The starting design is an antibody Fv, made of a VH and a VL domain, set against GJ21863 from Tepidicaulis, or possibly one domain of that protein.

Target: MKKKQTAAPAATLLLTLMLAFMVPPASAQNIAKLRCADVDEEKIVPLAIWLDGYRAAHMKSTEADESWMTHVRDKLLMECEETPHALILPVIDEMIRRY

Starting design: VH: QVQLVQSGAEVKKPGSSVKVSCKASGGTFGNPVFSWVRQAPGQGLEWMGGIILIFGKANYAQKFQGRVTITADESTSTAYMELSSLRSEDTAVYYCARGQLGKYRFDFWGQGTLVTVSS VL: DIQMTQSPSSLSASVGDRVTITCRASQSIADFLNWYQQKPGKAPKLLIYAASNLESGVPSRFSGSGSGTDFTLTISSLQPEDFATYYCQQSYKLPYTFGQGTKVEIK

The two are predicted to dock like this:
């Protein structure tokens, strides 16, 4: 028989897609525990993009700000050279406060 | 392979200034940070300061703040260190050392430049 | 500034000996410690970074350990080319500071 075209396959696909859109990345990182030394040049660009989203959420905005992303990247790289052990989030929270 | 070539030895009088250059060659991955580390005869190593090449941002050890100026020319991959108001205790070998931005270590060193300060 | 104190200031050893050099920081520096080797008349050479990571091209007889305030560089079987002065350096914050050095001499 052709039991088929049931709503179950479509419902399963929709649920999977909704979960993918509503769930953060599988390897959630606690940004509050990231130190300067945990972030290298390879990771800094994706991190700056995420941090722009964090800023936007604080401001109830859906707009990305590429200029601010660049500022975050550069500020972190410069500050981190002085204190490799320091946590990055305080620097970011200060930058958000002055946005 | 990265190579750092420094300018030649200098003999200076007290009260004068010296400027040492450090040219990087041989290609690089990442963005360099150039540091200056000196070593007095028979003594250990002392970090003086450094510069992040792409930002032109210099940091100095407090001991040298006001007497040392570190600059760089990105187009020639050359860093410079100028030390003013020289005293006899500034007699040392001055090394430039390179690290990658964000790595916090010196993976390449120049050959050193002897600066002798005497009357 | 963070003071780094090495021990011993010098030691004599024979080829094949196991050599241990210690480095102590005046405050916790977590694992932010590098080791360098310097031969007379030459620039320093990086051996170990972040307390225990071997730099590319450095022989595996070199190893580093420790965290916090106490660190150790070990040479498992001393070779003729290992007679040099060894420096630890903290990379926890600027200004970077070095230990006073440990000279390893042939016995």
């Amino acid at each position: 028989m052709k039991k088929k075209q049931t709503a179950a396959p479509a419902a399963t696909l929709l649920l999977t897609l909704m979960l993918a859109f509503m769930v953060p990345p599988a390897s959630a990182q606690n940004i509050a525990k990231l130190r300067c030394a945990d972030v290298d040049e390879e990771k800094i660009v994706p991190l700056a993009i995420w941090l722009d989203g964090y800023r936007a959420a604080h401001m109830k905005s859906t707009e990305a700000d590429e200029s601010w992303m660049t500022h975050v990247r550069d500020k972190l790289l410069m500050e981190c050279e002085e204190t490799p052990h320091a946590l990055i989030l305080p620097v970011i929270d200060e930058m958000i406060r002055r946005y | 392979q990265v190579q750092l070539v420094q300018s030649g030895a200098e003999v200076k009088k007290p009260g004068s200034s010296v400027k040492v250059s450090c040219k990087a060659s041989g290609g690089t991955f990442g963005n360099p940070v150039f540091s200056w580390v000196r070593q007095a005869p028979g003594q250990g190593l002392e970090w003086m300061g450094g510069i992040i090449l792409i930002f032109g941002k210099a940091n100095y050890a407090q001991k040298f703040q006001g007497r040392v100026t570190i600059t760089a020319d990105e187009s020639t991959s050359t860093a410079y260190m100028e030390l003013s108001s020289l005293r006899s205790e500034d007699t040392a070998v001055y090394y430039c050392a390179r690290g990658q931005l964000g790595k916090y270590r010196f993976d390449f060193w120049g050959q050193g430049t002897l600066v002798t300060v005497s009357s | 500034d963070i003071q780094m104190t090495q021990s011993p200031s010098s030691l004599s050893a024979s080829v094949g000996d196991r050599v241990t050099i210690t480095c102590r920081a005046s405050q916790s520096i977590a694992d932010f410690l590098n080791w360098y080797q310097q031969k007379p008349g030459k620039a320093p050479k990086l051996l170990i970074y972040a307390a225990s990571n071997l730099e590319s091209g450095v022989p595996s007889r070199f190893s580093g350990s420790g965290s916090g305030t106490d660190f150790t560089l070990t040479i498992s079987s001393l070779q003729p080319e290992d007679f040099a002065t060894y420096y630890c350096q903290q990379s926890y914050k600027l200004p970077y500071t070095f230990g006073q050095g440990t000279k390893v001499e042939i016995k």

Numbering runs sequentially along each chain, without an antibody scheme, and residues lacking a VH or VL label belong to the target. All structures and binding changes described here are computed predictions, not experimental observations.

The Fv sits over a helix bearing Asp74, Leu77, Met78, Glu81 and Glu82, the loop from Thr83 to His85, and a second segment from Arg35 to Glu41. CDR-H2 lies along the helix, while CDR-H3 spans both segments, with VH Lys103 forming a salt bridge to Asp40. CDR-H1 reaches Glu41, and CDR-L1 and CDR-L3 meet the loop. Each trial is compared with the best design so far, called the reference.

## Trial 1: VH position 104

VH Tyr104→Ile replaces a CDR-H3 ring that packs against Ala37, Cys80, Glu81 and Pro84. Predicted binding is greatly reduced, and the variant cannot be placed reliably. A short, branched side chain probably cannot bridge the two target segments as tyrosine does.

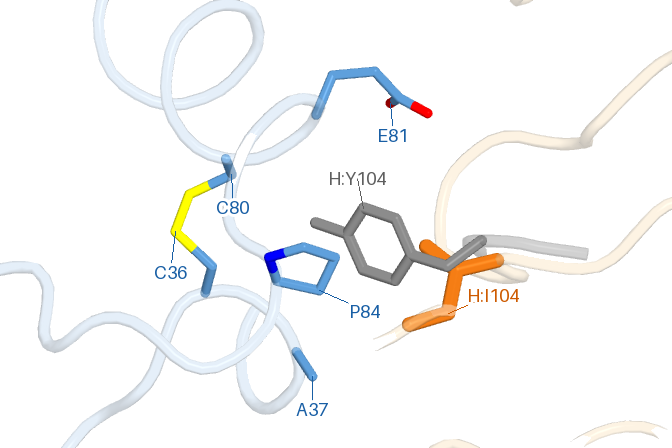
VH Tyr104→Ile is laid onto the reference pose near Cys36, Ala37, Cys80, Glu81 and Pro84, with the old side chain gray, the new one orange and target residues blue. Each close-up shows one of several predicted models, with close polar atoms joined by dashes; some don't hold up in repeat predictions, and the text doesn't count them.

## Trial 2: VH position 59

In CDR-H2, VH Asn59→Leu changes a residue resting against Glu82. The variant comes out behind in the prediction. Leucine touches both Glu81 and Glu82, but VH Lys57 loses its salt bridge to Glu82, VH Ile52 leaves Met78, and VL Lys93 leaves Thr83. A hydrophobic group between two carboxylates may unsettle its neighbours.

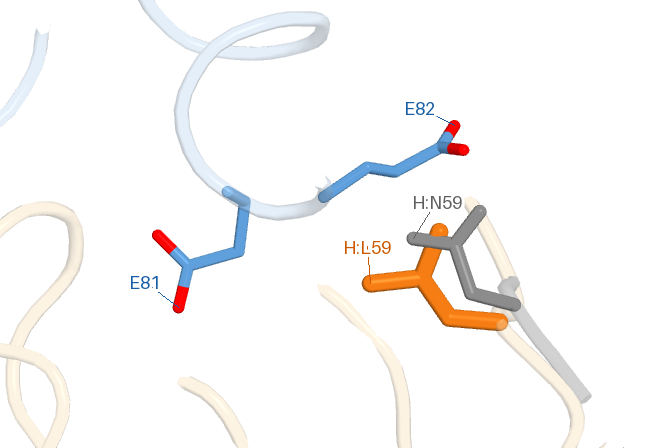
VH Asn59→Leu is shown beside Glu81 and Glu82.

## Trial 3: VL position 93

VL Lys93→Gln removes a positive charge from a CDR-L3 residue that packs against Thr83. Predicted binding is improved, and this variant becomes the reference. Glutamine keeps the Thr83 contact and adds His85. The lysine had no salt bridge to lose, and a neutral amide may lie more comfortably against this polar loop.

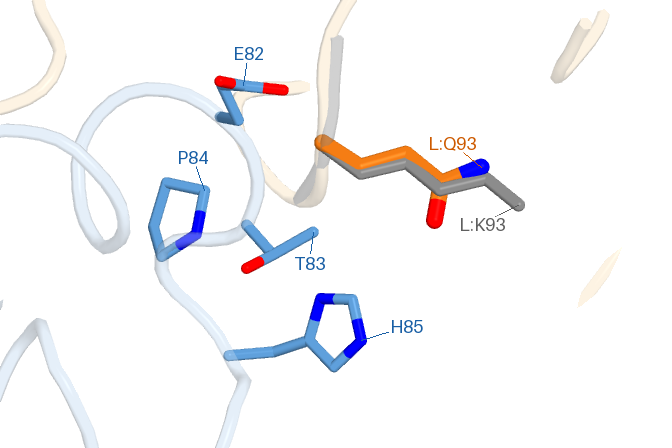
VL Lys93→Gln is shown with Glu82, Thr83, Pro84 and His85.

## Trial 4: VH position 31

VH Asn31→Leu alters the CDR-H1 residue that hydrogen-bonds to Glu41. Computed binding goes down sharply, and no dependable pose emerges. Leucine is similar in size but cannot donate a side-chain hydrogen bond, so it would likely crowd the carboxylate without satisfying it.

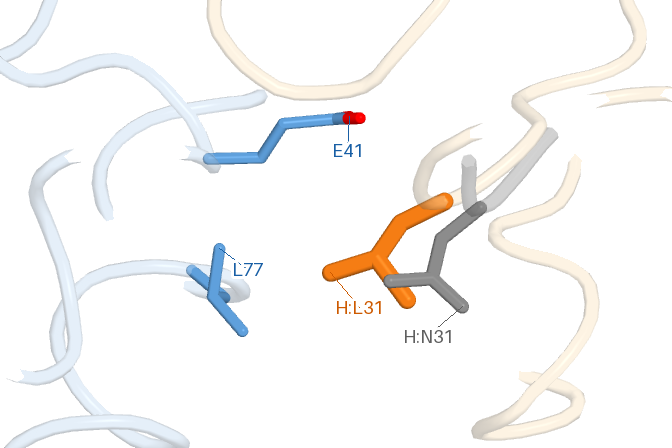
VH Asn31→Leu is shown near Glu41 and Leu77.

## Trial 5: VH positions 33 and 104

VH Val33→Ile enlarges a CDR-H1 residue that only grazes Glu81, while VH Tyr104→Pro removes the ring lying on Ala37, Cys80, Glu81 and Pro84. The pair is strongly disfavored by the calculation, and its placement is uncertain. Losing the ring is a plausible cause, though this trial cannot separate the two mutations.

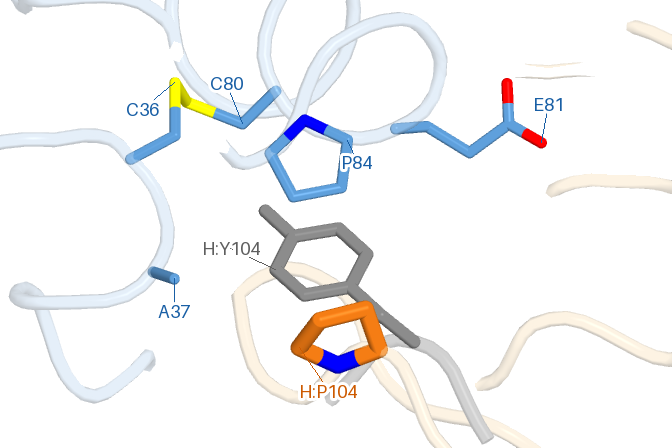
VH Tyr104→Pro is shown with Cys36, Ala37, Cys80, Glu81 and Pro84.

## Trial 6: VH position 104

VH Tyr104→Pro now appears alone, replacing the same ring that spans Ala37 to Pro84. It falls far behind in the prediction, again without a trustworthy pose, so proline suffices for a large loss. Like isoleucine, it lacks the reach of tyrosine, and it may also distort the CDR-H3 backbone.

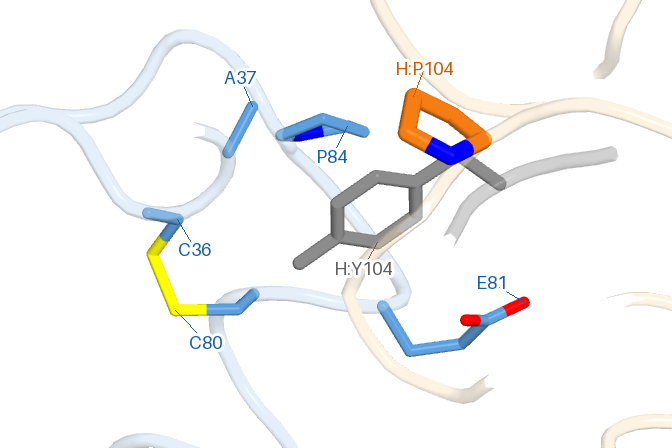
The single mutation VH Tyr104→Pro is shown near Cys36, Ala37, Cys80, Glu81 and Pro84.

## Trial 7: VH position 55 and VL position 92

VH Phe55→Arg replaces a CDR-H2 ring packed on Asp74, Leu77 and Met78. With it comes VL Tyr92→Ile, at a CDR-L3 residue that lies against His85 and hydrogen-bonds to it through the backbone. Predicted binding is much reduced, and the complex is poorly defined. Arginine may suit the leucine and methionine badly, and isoleucine may cover His85 less well; either could be responsible.

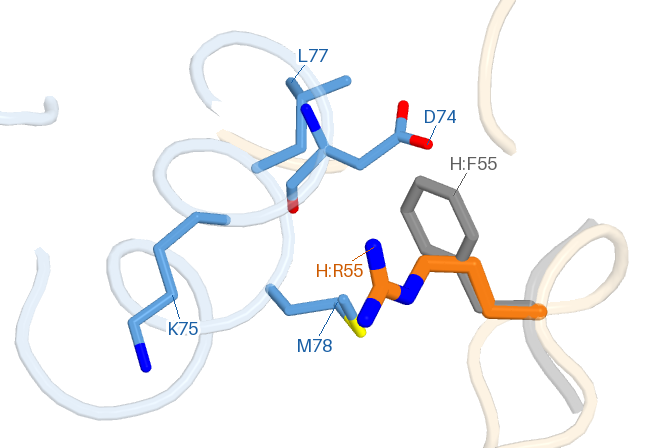
VH Phe55→Arg is laid onto the reference pose beside Asp74, Lys75, Leu77 and Met78.

## Trial 8: VH position 55 and VL position 91

VH Phe55→Tyr adds a hydroxyl to the ring on Asp74, Leu77 and Met78, and VL Ser91→Thr adds a methyl to a CDR-L3 residue just brushing Pro84. Computed binding drops steeply, with no convincing pose. Both changes are conservative, so one or both sites may have little spare room.

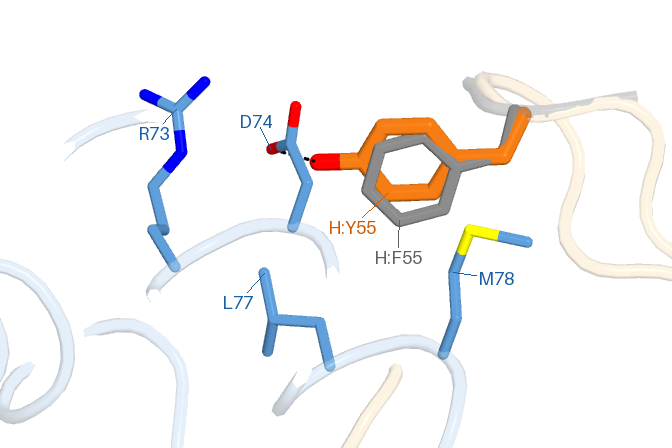
VH Phe55→Tyr is shown with Arg73, Asp74, Leu77 and Met78.

## Trial 9: VH position 102

VH Gly102→Tyr places a large side chain where the CDR-H3 backbone hydrogen-bonds to Glu81. The calculation heavily disfavors it and leaves the binding mode unresolved. Glycine probably permits a close approach or a backbone turn that tyrosine obstructs.

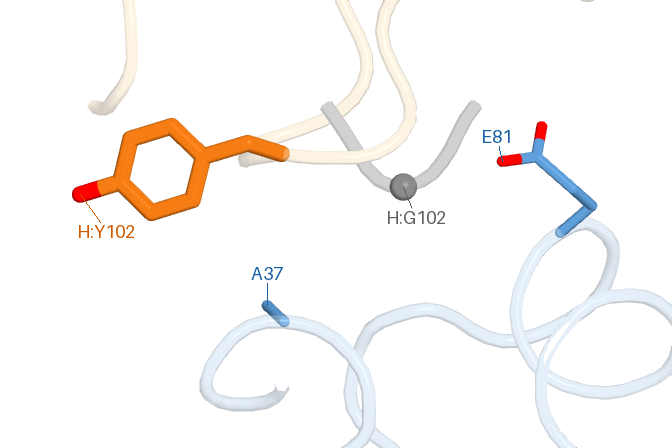
VH Gly102→Tyr is laid onto the reference pose near Ala37 and Glu81.

## Trial 10: VH positions 101 and 104

VH Leu101→Ala shortens a CDR-H3 side chain packed on Leu77 and Glu81, while VH Tyr104→Phe takes the hydroxyl from the ring on Ala37, Cys80, Glu81 and Pro84. Predicted binding is greatly reduced, and no pose is secure. Lost packing on Leu77 could explain this, as could the missing hydroxyl, so whether phenylalanine alone would serve remains open.

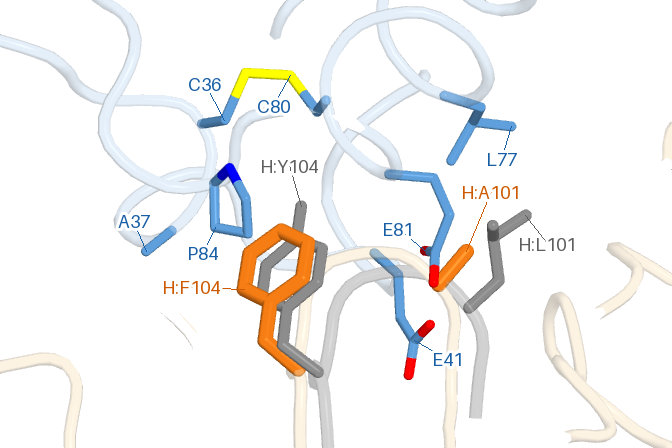
VH Leu101→Ala and VH Tyr104→Phe are shown with Cys36, Ala37, Glu41, Leu77, Cys80, Glu81 and Pro84.

## Trial 11: VH position 33

VH Val33→Arg puts a long, positive side chain where valine scarcely reaches Glu81. The variant comes out far behind in the prediction. Arginine does pack on Glu81 and form a salt bridge, and VH Asn31 gains a backbone hydrogen bond to Glu41. However, VH Ile52 loses Met78, VH Asn59 loses Glu82, and VH Leu101 loses Glu81. The added bulk seems to displace packing worth more than the new ion pair.

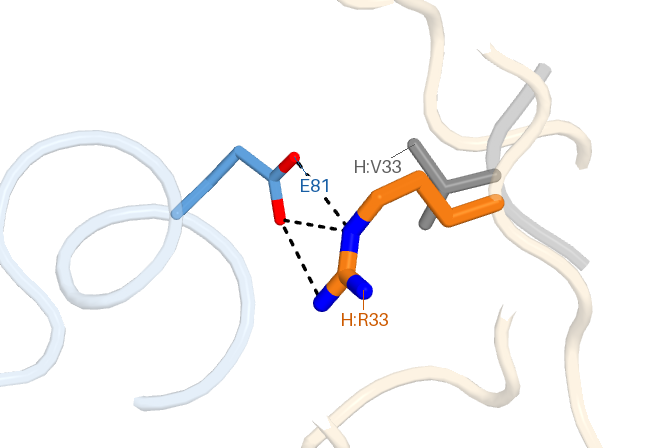
VH Val33→Arg is shown beside Glu81.

## Trial 12: VH position 100

VH Gln100→His changes a CDR-H3 residue in only marginal contact with Glu41. Computed binding goes down by a wide margin, and the variant finds no reliable pose. So faint a contact does not explain the loss; the glutamine may instead support the shape of its loop.

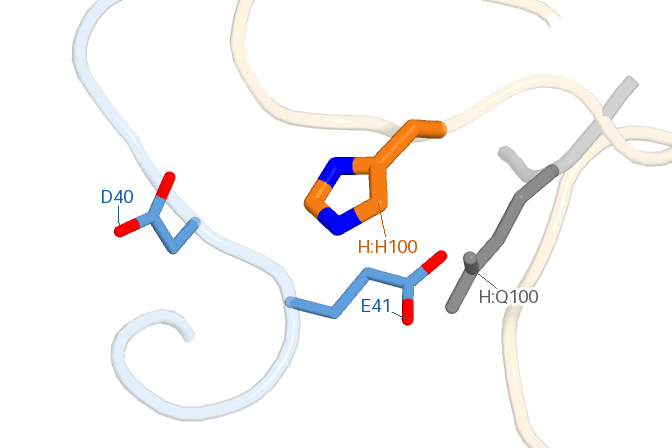
VH Gln100→His is shown near Asp40 and Glu41.

## Trial 13: VH position 57

VH Lys57→Arg exchanges one positive residue for another in CDR-H2, where lysine packs on Met78 and pairs with Glu82. Predicted binding is essentially unchanged, and the reference keeps lysine. Arginine preserves the salt bridge but not the Met78 contact, suggesting that charge matters more here than exact shape.

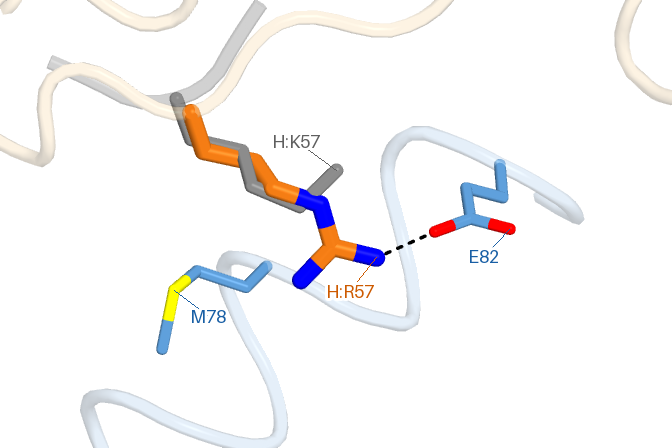
VH Lys57→Arg is shown with Met78 and Glu82.

## Trial 14: VH positions 33 and 55

VH Val33→Leu enlarges the residue skimming Glu81, and VH Phe55→Leu replaces the ring on Asp74, Leu77 and Met78. The combination is strongly disfavored by the calculation, and its pose is doubtful. Crowding at the first site or reduced coverage of the helix at the second could account for this.

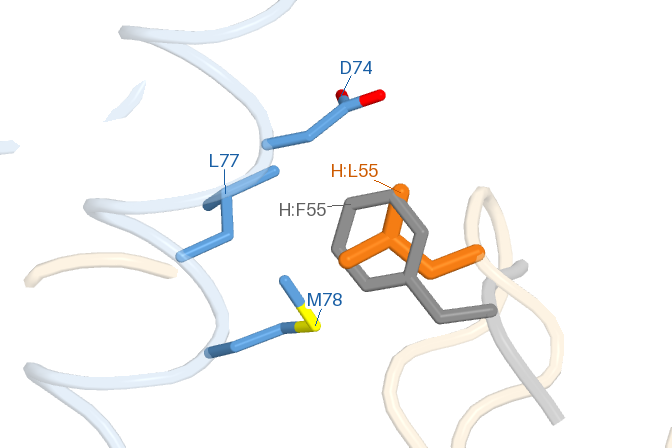
VH Phe55→Leu is shown beside Asp74, Leu77 and Met78.

## Trial 15: VH position 101 and VL position 91

VH Leu101→Thr makes the residue on Leu77 and Glu81 smaller and polar, while VL Ser91→Ala removes a hydroxyl at the edge of Pro84. Predicted binding is reduced. Threonine trades its predecessor's packing for a hydrogen bond to Glu41, and the alanine still only grazes Pro84. VH Asn31 gains a backbone hydrogen bond to Glu41 and VH Val33 packs on Glu81, but VH Gly102 loses its bond to Glu81. The gains apparently fail to repay the looser hold of CDR-H3 on the helix, although the VL mutation may contribute.

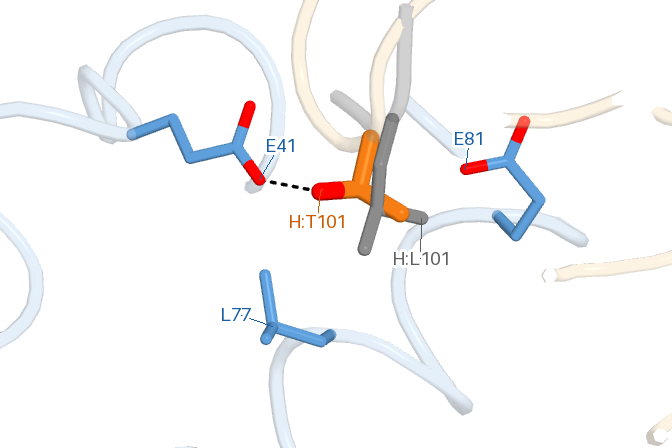
VH Leu101→Thr is shown with Glu41, Leu77 and Glu81.

## Trial 16: VH position 101 and VL position 32

VH Leu101→Ile reshapes the side chain on Leu77 and Glu81, and VL Phe32→Leu shrinks a CDR-L1 residue touching Arg35, Ala37, Pro84 and His85. The pair comes out ahead in the prediction, and both mutations enter the reference. Isoleucine retains Leu77 and Glu81 and adds Glu41. The new VL leucine touches only Ala37 and His85, while VL Tyr92 gains a backbone-to-backbone hydrogen bond with His85. The smaller residue may let CDR-L3 settle closer, but the credit cannot be divided between the mutations.

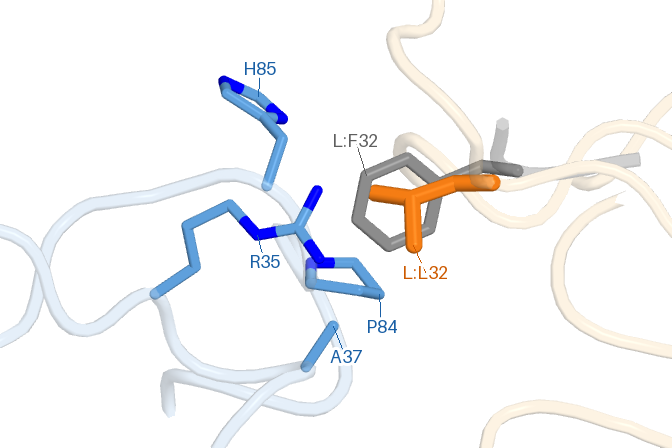
VL Phe32→Leu is shown with Arg35, Ala37, Pro84 and His85.

## Trial 17: VH position 31 and VL position 92

VH Asn31→Tyr replaces the amide that hydrogen-bonds to Glu41 and now also packs against it. VL Tyr92→Leu changes the residue holding His85 through packing and backbone hydrogen bonds. Computed binding falls sharply, leaving the placement uncertain. Tyrosine may be too long to reproduce the Glu41 bond, and leucine may support His85 poorly; neither mutation is isolated.

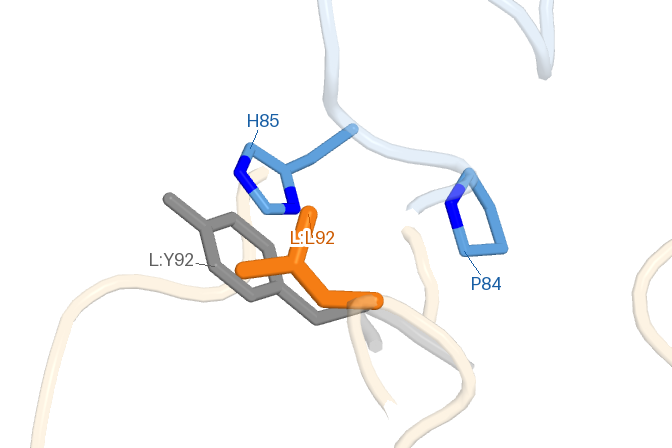
VL Tyr92→Leu is laid onto the reference pose beside Pro84 and His85.

## Trial 18: VH position 100 and VL position 96

VH Gln100→Arg changes a residue that now has no consistent target contact, and VL Tyr96→Trp enlarges a CDR-L3 ring lightly touching Glu81 and Pro84. The variant lands far behind in the prediction, without a credible pose. Direct contacts offer little explanation, though the larger side chains might disturb packing between CDR-H3 and CDR-L3.

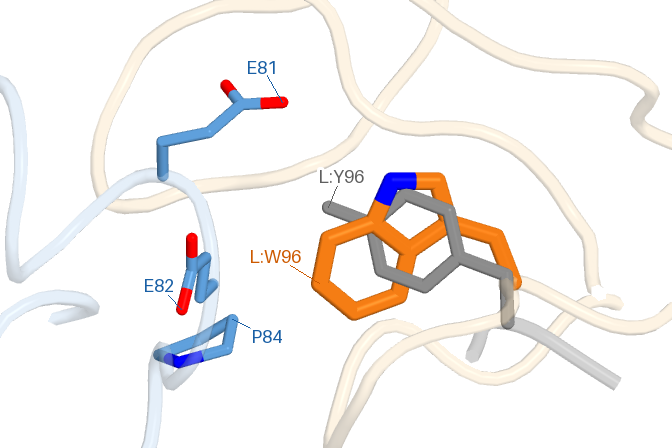
VL Tyr96→Trp is shown near Glu81, Glu82 and Pro84.

## The resulting design and what the target wants

The best design is that of trial 16, carrying VL Lys93→Gln, VH Leu101→Ile and VL Phe32→Leu. Its predicted binding is greatly improved over the start, although the modelled interface is only moderately certain. In this complex VL Gln93 touches His85 but no longer Thr83, and VL Asp31 forms a salt bridge with Arg35.

Final design: VH: QVQLVQSGAEVKKPGSSVKVSCKASGGTFGNPVFSWVRQAPGQGLEWMGGIILIFGKANYAQKFQGRVTITADESTSTAYMELSSLRSEDTAVYYCARGQIGKYRFDFWGQGTLVTVSS VL: DIQMTQSPSSLSASVGDRVTITCRASQSIADLLNWYQQKPGKAPKLLIYAASNLESGVPSRFSGSGSGTDFTLTISSLQPEDFATYYCQQSYQLPYTFGQGTKVEIK

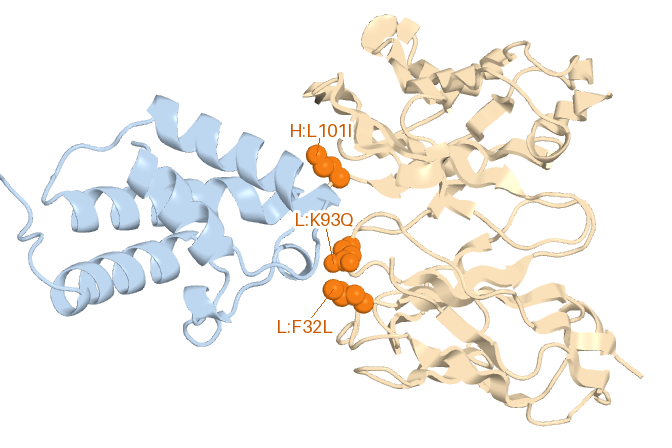
The whole final complex is shown with the target pale blue, the binder pale orange and the side chains that differ from the start as orange spheres.

The predictions favor a closely fitted, largely hydrophobic core on the target helix. VH Tyr104 spans Ala37, Cys80, Glu81 and Pro84, a leucine-sized hydrophobic residue at VH 101 covers Leu77, and VH Gly102 brings the backbone up to Glu81. VH Phe55 and VH Ile52 cover Met78, although the phenylalanine was only ever replaced alongside another mutation.

Around this core, the predictions favor polar partners for the acidic residues: asparagine at VH 31 for Glu41, and asparagine at VH 59 with lysine or arginine at VH 57 for Glu82. The untested VH Lys103 pairs with Asp40, and VL Leu94, also untested, bonds backbone to backbone with Glu82. At His85, the favored arrangement combines VL Tyr92, neutral VL Gln93 and VL Leu32, the last assessed only together with VH Ile101.

The calculations argue against removing the ring at VH 104, putting leucine in place of either asparagine, adding bulk at VH 33 or VH 102, and replacing VH Gln100 despite its slight contact. On this acidic surface, a new salt bridge or hydrogen bond is not predicted to help when it costs the packing already in place.